Mutations in a nanobody designed against a DUF5619 domain-containing protein

The target was a DUF5619 domain-containing protein from unclassified Chloroflexota.

Target sequence: MKTLRLCLGEDIQFHEAQNIANAEAAKYLTDPMVLSWLNRKTGRHSPDVDCCREEGKEAWEIYAESRGGTLRVEMASQYVFIFREGLGNQTI

Starting nanobody, numbered sequentially along the chain: QVQLVESGGGSAQPGGSLRLSCAVSGSISNIFAMGWFRQAPGKQRELVARIISGNDSINYADSVKGRFTISRDNGWNTVYLQSNSLKPEDSAVYYCNVLLLGSDGILLEAYWGQGTQVTVSS

Predicted structure:
């Protein structure tokens, strides 16, 4: 999985982080589709699942990998977003 | 709902220019990005140029930097691709693309034009 690591200012709000992540993903993906995320400041994640952990991976990471996640955007100590190429973007 | 109409494709000689236009119509409220992609026979669709609406940042494919320029009107109703110094390798079907931000503020929805052929003679 490709990882982009961004150094942003502190205390970025979630909606701003989402927009920044989408913008970064749009540099590499045609139709960026967010699969999962972690808010490191609160410990909250999406999807809200805690089962099926593997060595060195959390449930939200395993979820994204199982659904074709290819791009990880990390915002230092604040957020992580995992994307895939969108389903409606298949070539003919 | 959302409709994309491309124009400006055609034939050119090496070193020539073409200006592609894409008119966007329908219920357009949350444009996240607009851009151009291309696909040559036997190849995957690739980015040519894309503008992100929030900060007007622009991404170009390395193969077109310095030759192609993407632009838009103030209302985001039209996106343009000025294609200069054309090469035979630029021959492809060019597609207009729009990303809309969904009402949840999270998911992006992609819309595509039908494509316009650009042919640069060898």
């Amino acid at each position: 999985m490709k990882t982009l690591r961004l150094c942003l200012g502190e205390d970025i709000q979630f909606h701003e982080a989402q927009n920044i992540a989408n913008a970064e993903a749009a540099k590499y993906l045609t139709d960026p589709m967010v699969l999962s995320w972690l808010n490191r400041k609160t410990g909250r994640h999406s999807p809200d699942v805690d089962c099926c952990r593997e060595e060195g991976k959390e449930a939200w990471e395993i979820y994204a990998e199982s659904r074709g996640g290819t791009l990880r955007v990390e915002m230092a100590s604040q957020y992580v977003f995992i994307f895939r190429e969108g389903l409606g973007n298949q070539t003919i | 709902q959302v409709q994309l109409v491309e124009s400006g494709g055609g034939s050119a000689q090496p070193g020539g220019s073409l200006r592609l236009s894409c008119a966007v119509s329908g219920s357009i409220s949350n444009i996240f990005a607009m851009g151009w992609f291309r696909q040559a026979p036997g190849k995957q669709r690739e980015l040519v140029a894309r503008i992100i609406s929030g900060n007007d940042s622009i991404n170009y494919a390395d193969s077109v930097k310095g030759r192609f320029t993407i632009s838009r009107d103030n209302g985001w109703n039209t996106v343009y691709l000025q294609s200069n110094s054309l090469k035979p390798e630029d021959s492809a079907v060019y597609y207009c693309n729009v990303l809309l931000l969904g009402s949840d503020g999270i998911l992006l929805e992609a819309y595509w034009g039908q494509g316009t052929q650009v042919t640069v003679s060898s």

All structures and binding outcomes here came from computational prediction, and none was measured in an experiment.

The first mutant, G54->I in CDR2, ranked better than the starting nanobody. Glycine had made no stable contact, whereas isoleucine lay against target N19 and A23. The branched side chain probably helped by covering exposed helix surface, including the alanine methyl group. This mutant became the baseline.

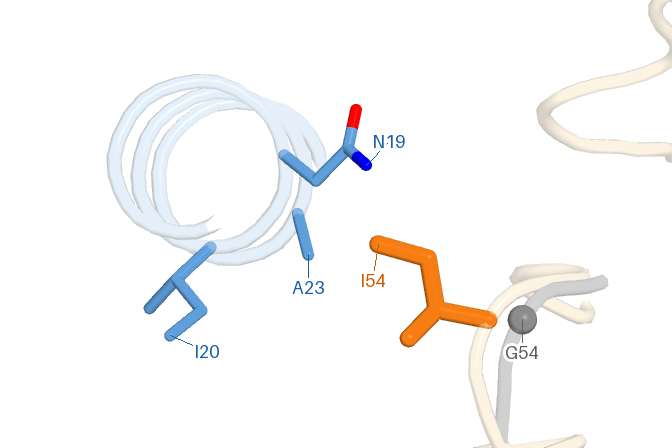
G54->I beside target N19, I20 and A23, with the old side chain gray, the new one orange and target residues blue. Throughout, dashed lines are the polar contacts of just the one model drawn; some don't hold up in repeat predictions, and the text doesn't count them.

Combining I52->M in CDR2 with L108->V in CDR3 gave a large predicted loss. I52 had rested on target A23, and L108 on target N22 and P32, but the mutant could not be placed reliably. Valine has less reach than leucine and methionine is more flexible than isoleucine, so either could have loosened the fit.

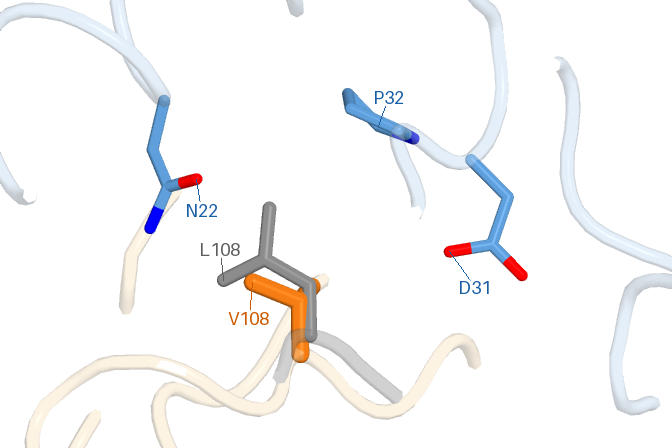
L108->V superimposed on the baseline pose, with target N22, D31 and P32.

F32->Y in CDR1 was strongly disfavored by the calculation. The phenylalanine ring had lain against target N22 and A23, and with tyrosine no dependable pose emerged. Since only a hydroxyl was added, the site may lack room for it or a partner to hydrogen-bond with it.

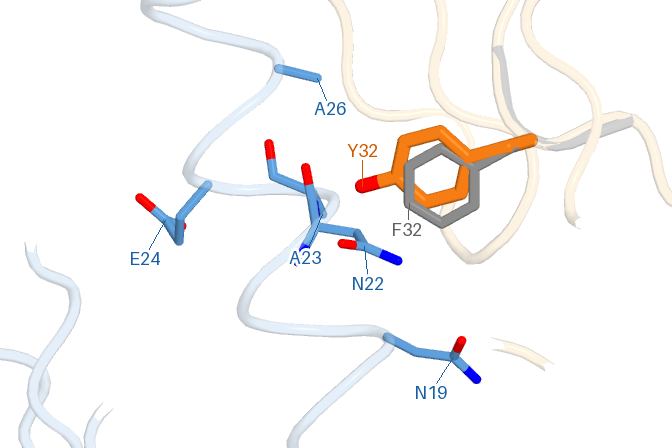
F32->Y overlaid on the baseline pose, with target N19, N22, A23, E24 and A26.

The double mutant F32->S and N59->S ranked far worse than the baseline. It removed the ring that covered target N22 and A23 and shortened the CDR2 side chain that met target K27. The placement became uncertain, plausibly through loss of buried surface, although the two effects could not be separated.

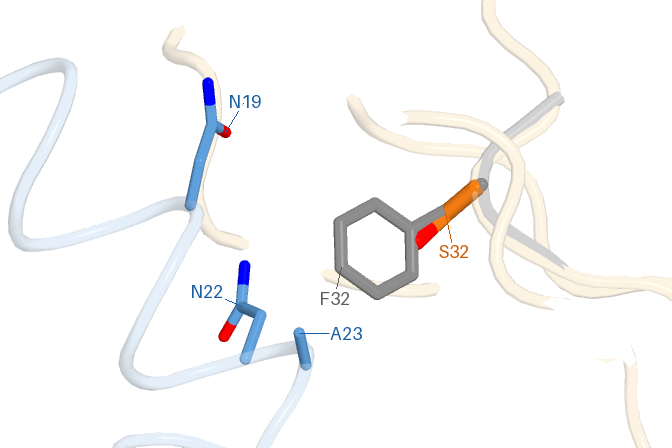
F32->S overlaid on the baseline pose, with target N19, N22 and A23.

S57->D in CDR2 together with L107->S in CDR3 was superior by the score. S57 had lacked a consistent partner, but aspartate formed a salt bridge with target K27. Serine at 107 gave up only a marginal contact with target V34. The charge pair was the likelier source of the gain, though it was not tested alone. Both mutations entered the baseline.

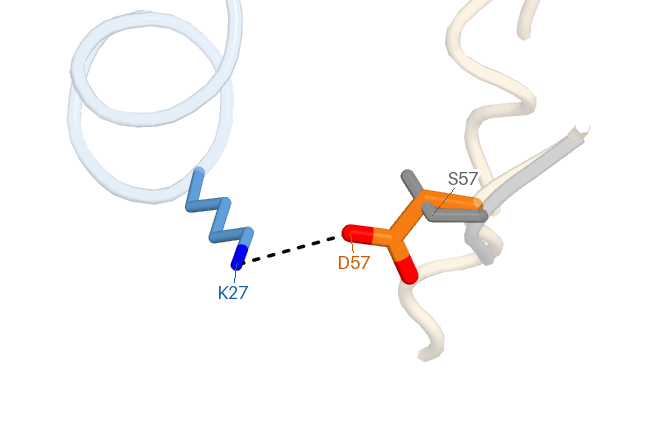
S57->D with target K27.

A large predicted loss followed N59->W with L108->Y. N59 had only grazed target K27, while L108 had sat against target N22 and P32. The mutant had no trustworthy pose, and either bulky aromatic group might have crowded its site.

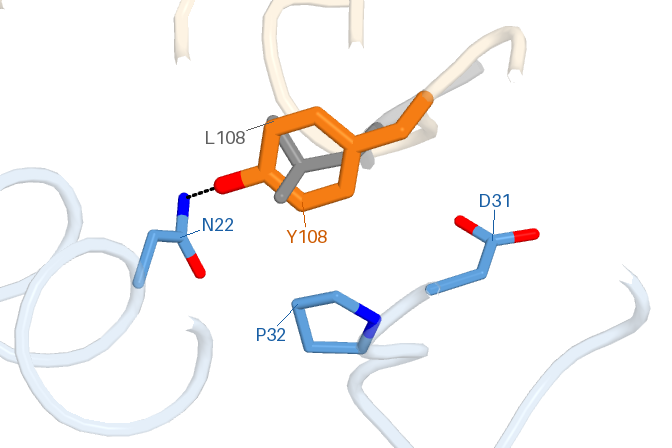
L108->Y with target N22, D31 and P32.

Pairing F32->S with G105->N in CDR3 was far inferior by the score. G105 had been in slight contact with target Q18 and N19, and asparagine may have restricted the loop there. The binder again lost its ring over target N22 and A23, a feature shared with the earlier serine mutant, and again no reliable pose was found.

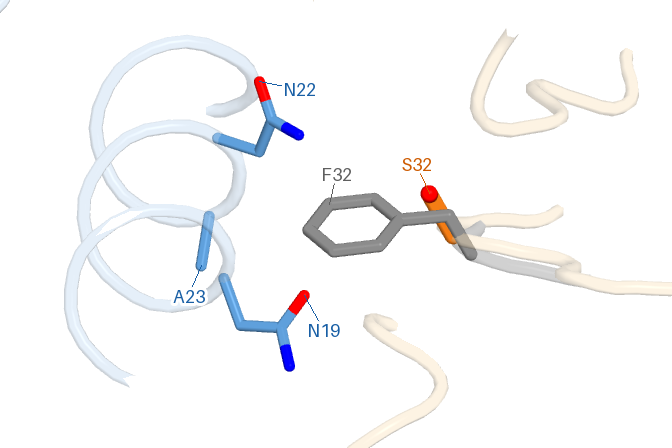
F32->S superimposed on the baseline pose, with target N19, N22 and A23.

F32->Y, repeated on the baseline that now carried D57 and S107, ranked far worse. As before, a defined contact with target N22 and A23 gave way to an uncertain placement. The added salt bridge evidently could not compensate for the hydroxyl.

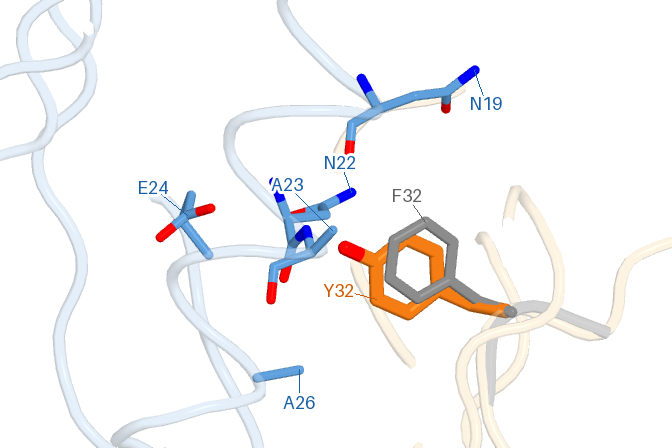
F32->Y laid over the baseline pose, with target N19, N22, A23, E24 and A26.

S53->R in CDR2 produced a predicted gain. Neither serine nor arginine touched the target consistently, so the contacts did not explain the result. R53 was carried forward.

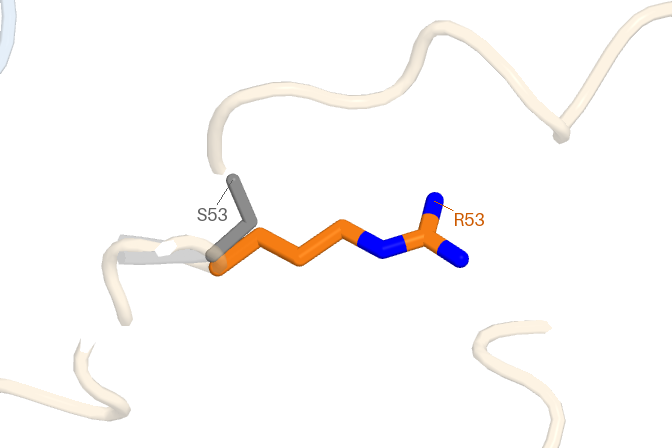
S53->R, with no target residue near enough to be drawn.

The triple mutant I52->M, L101->F and I106->L was strongly disfavored by the calculation. M52 still met target A23, and F101 in CDR3 skimmed target N19 and N22 as leucine had. L106 stayed against target Q18, but a backbone hydrogen bond to Q18 replaced the one to N22. This suggested a shift in CDR3, which could not be assigned to any one mutation.

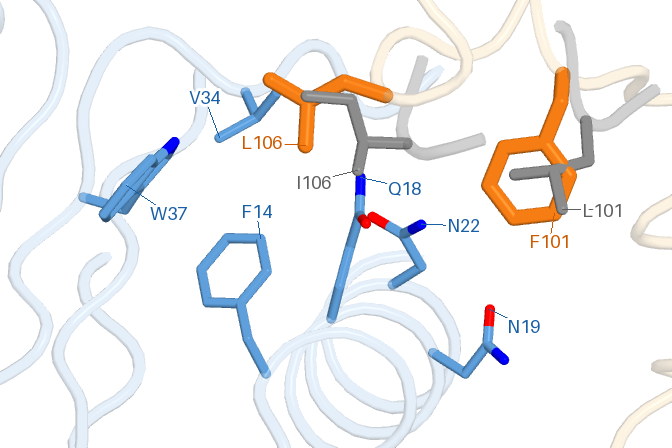
I106->L and L101->F with target F14, Q18, N19, N22, V34 and W37.

L101->E ranked far worse than the baseline. Leucine had lightly touched target N19 and N22, whereas glutamate formed a salt bridge with target R67 in a different binding pose. A negative charge may have been unwelcome at the original site, and the new ion pair did not make up for the rearrangement.

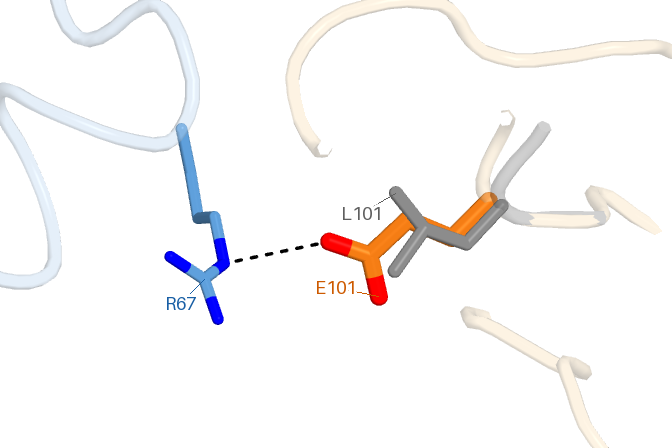
L101->E with target R67, with the previous binder superimposed on the new pose.

Three CDR3 mutations, L101->S, E109->K and A110->I, were jointly favored by the calculation. S101 lost the faint contacts of leucine, and position 109 had no stable partner before or after. A110 had reached only target D31, whereas isoleucine also met T30 and G88. This wider coverage of the target loop and the nearby helix offered a plausible explanation, although the reversed charge at 109 might also have contributed. All three joined the baseline.

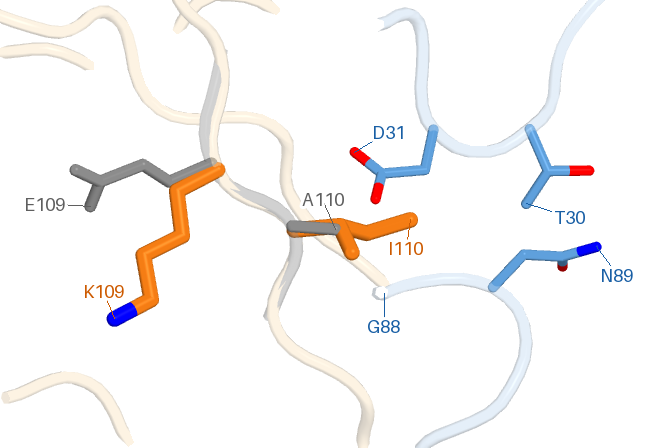
A110->I and E109->K with target T30, D31, G88 and N89.

The combination of I106->V, L108->I and I110->L was inferior by the score. I106 had by then come to rest on target Q18, V34 and F81, with a backbone hydrogen bond to N22, and valine kept only the Q18 contact. I108 retained target N22 but lost P32, and L110 retained target D31 and G88 but lost T30. Each change was chemically conservative, yet each shed contacts, suggesting that length and branching mattered as well as hydrophobicity.

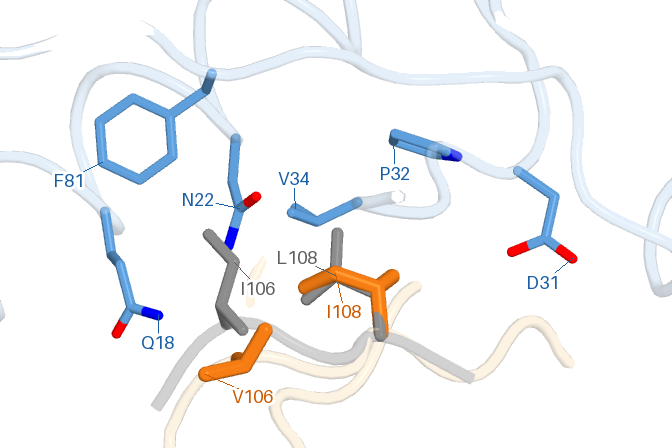
I106->V and L108->I with target Q18, N22, D31, P32, V34 and F81.

N59->Y, D104->E and I110->V together gave a large predicted loss. In the baseline, N59 hydrogen-bonded to the backbone of target K27, D104 in CDR3 brushed target Q18, and I110 spanned target T30, D31 and G88. The mutant could not be positioned with confidence. Loss of the asparagine amide or the shorter reach of valine could have contributed, but no single cause was isolated.

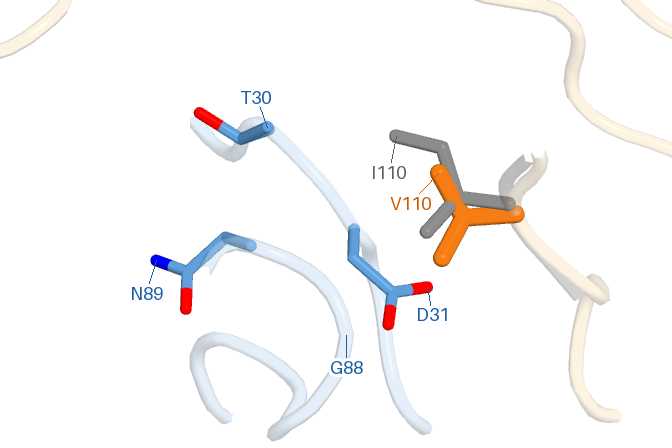
I110->V with target T30, D31, G88 and N89.

On its own, L108->Y was far inferior by the score. Leucine had fitted against target N22 and P32, and tyrosine left the pose unresolved. A long, rigid ring probably did not suit that space, and this mutation could by itself have accounted for the earlier loss with W59.

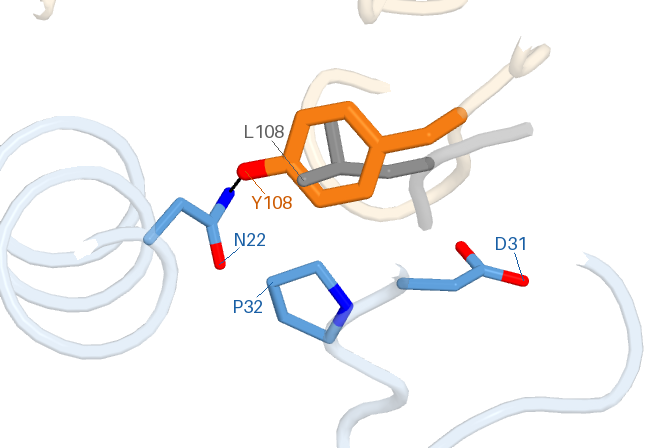
L108->Y beside target N22, D31 and P32.

F32->N ranked far worse. Phenylalanine had covered target N19, N22 and A23, and no reliable pose remained with asparagine. Although an amide could in principle pair with the target asparagines, the results at this position pointed to a need for a broad, nonpolar face.

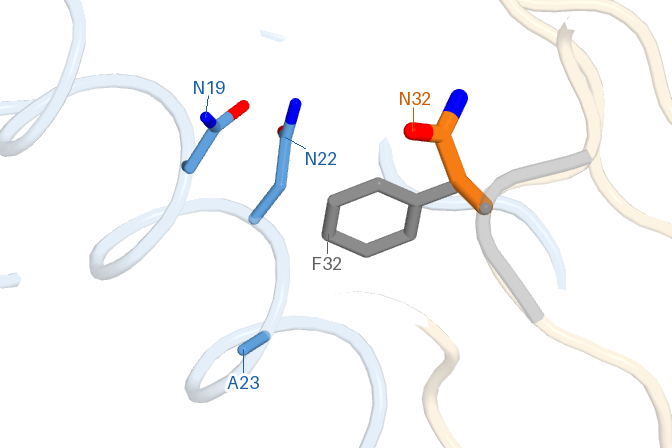
F32->N overlaid on the baseline pose, with target N19, N22 and A23.

I106->L with I110->A was disfavored by the calculation. L106 preserved the contacts with target Q18, V34 and F81 and the backbone hydrogen bond to N22. A110 kept target D31 but lost T30 and G88, and binder L99 no longer met target P32. The loss therefore seemed more likely to stem from position 110, in keeping with the earlier gain that included isoleucine there.

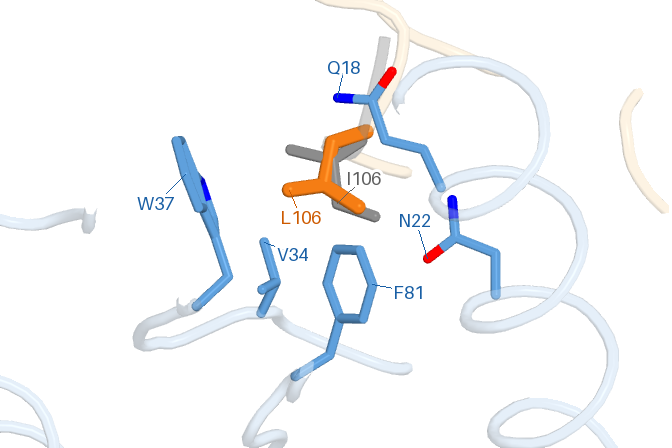
I106->L with target Q18, N22, V34, W37 and F81.

The best design overall carried S53->R, G54->I, S57->D, L101->S, L107->S, E109->K and A110->I. It ranked far better than the starting nanobody, and its interface was predicted with confidence.

Final sequence: QVQLVESGGGSAQPGGSLRLSCAVSGSISNIFAMGWFRQAPGKQRELVARIIRINDDINYADSVKGRFTISRDNGWNTVYLQSNSLKPEDSAVYYCNVLLSGSDGISLKIYWGQGTQVTVSS

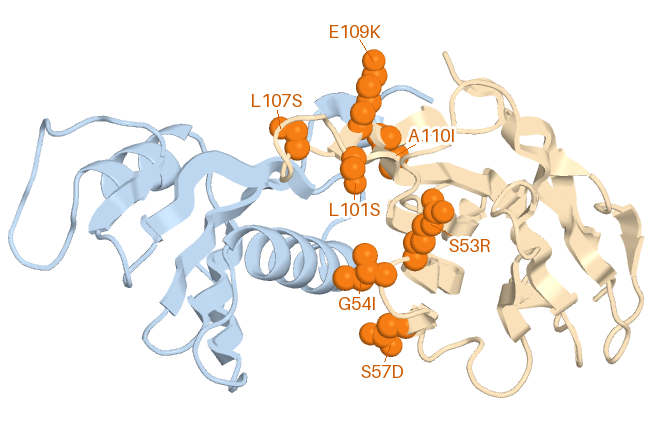
The final complex, with the target pale blue, the binder pale orange and side chains that differ from the start shown as orange spheres.

Overall, the predictions favored closely fitted nonpolar side chains on the target helix bearing N19, N22 and A23, supplied by binder F32, I52 and I54. In CDR3 they favored isoleucine at 106 against target Q18, V34 and F81 (leucine could make the same contacts), leucine at 108 against target N22 and P32, and isoleucine at 110 across target T30, D31 and G88. The preferred polar arrangement placed binder D57 opposite the charge of target K27, with N59 hydrogen-bonded to that residue's backbone. Several unmutated binder residues completed the modelled interface: R50 hydrogen-bonded to the backbone of target A26, L29 and T30, L99 met target P32, and framework F37 and W112 lay against target T30, with W112 also bonding to the G88 backbone.

The clearest changes to avoid, according to the predictions, were tyrosine or asparagine at binder position 32, tyrosine at 108 and glutamate at 101. Serine at 32, methionine at 52, replacements of N59, and shorter or differently branched residues at 106, 108 and 110 were also disfavored, but were tested only in combinations.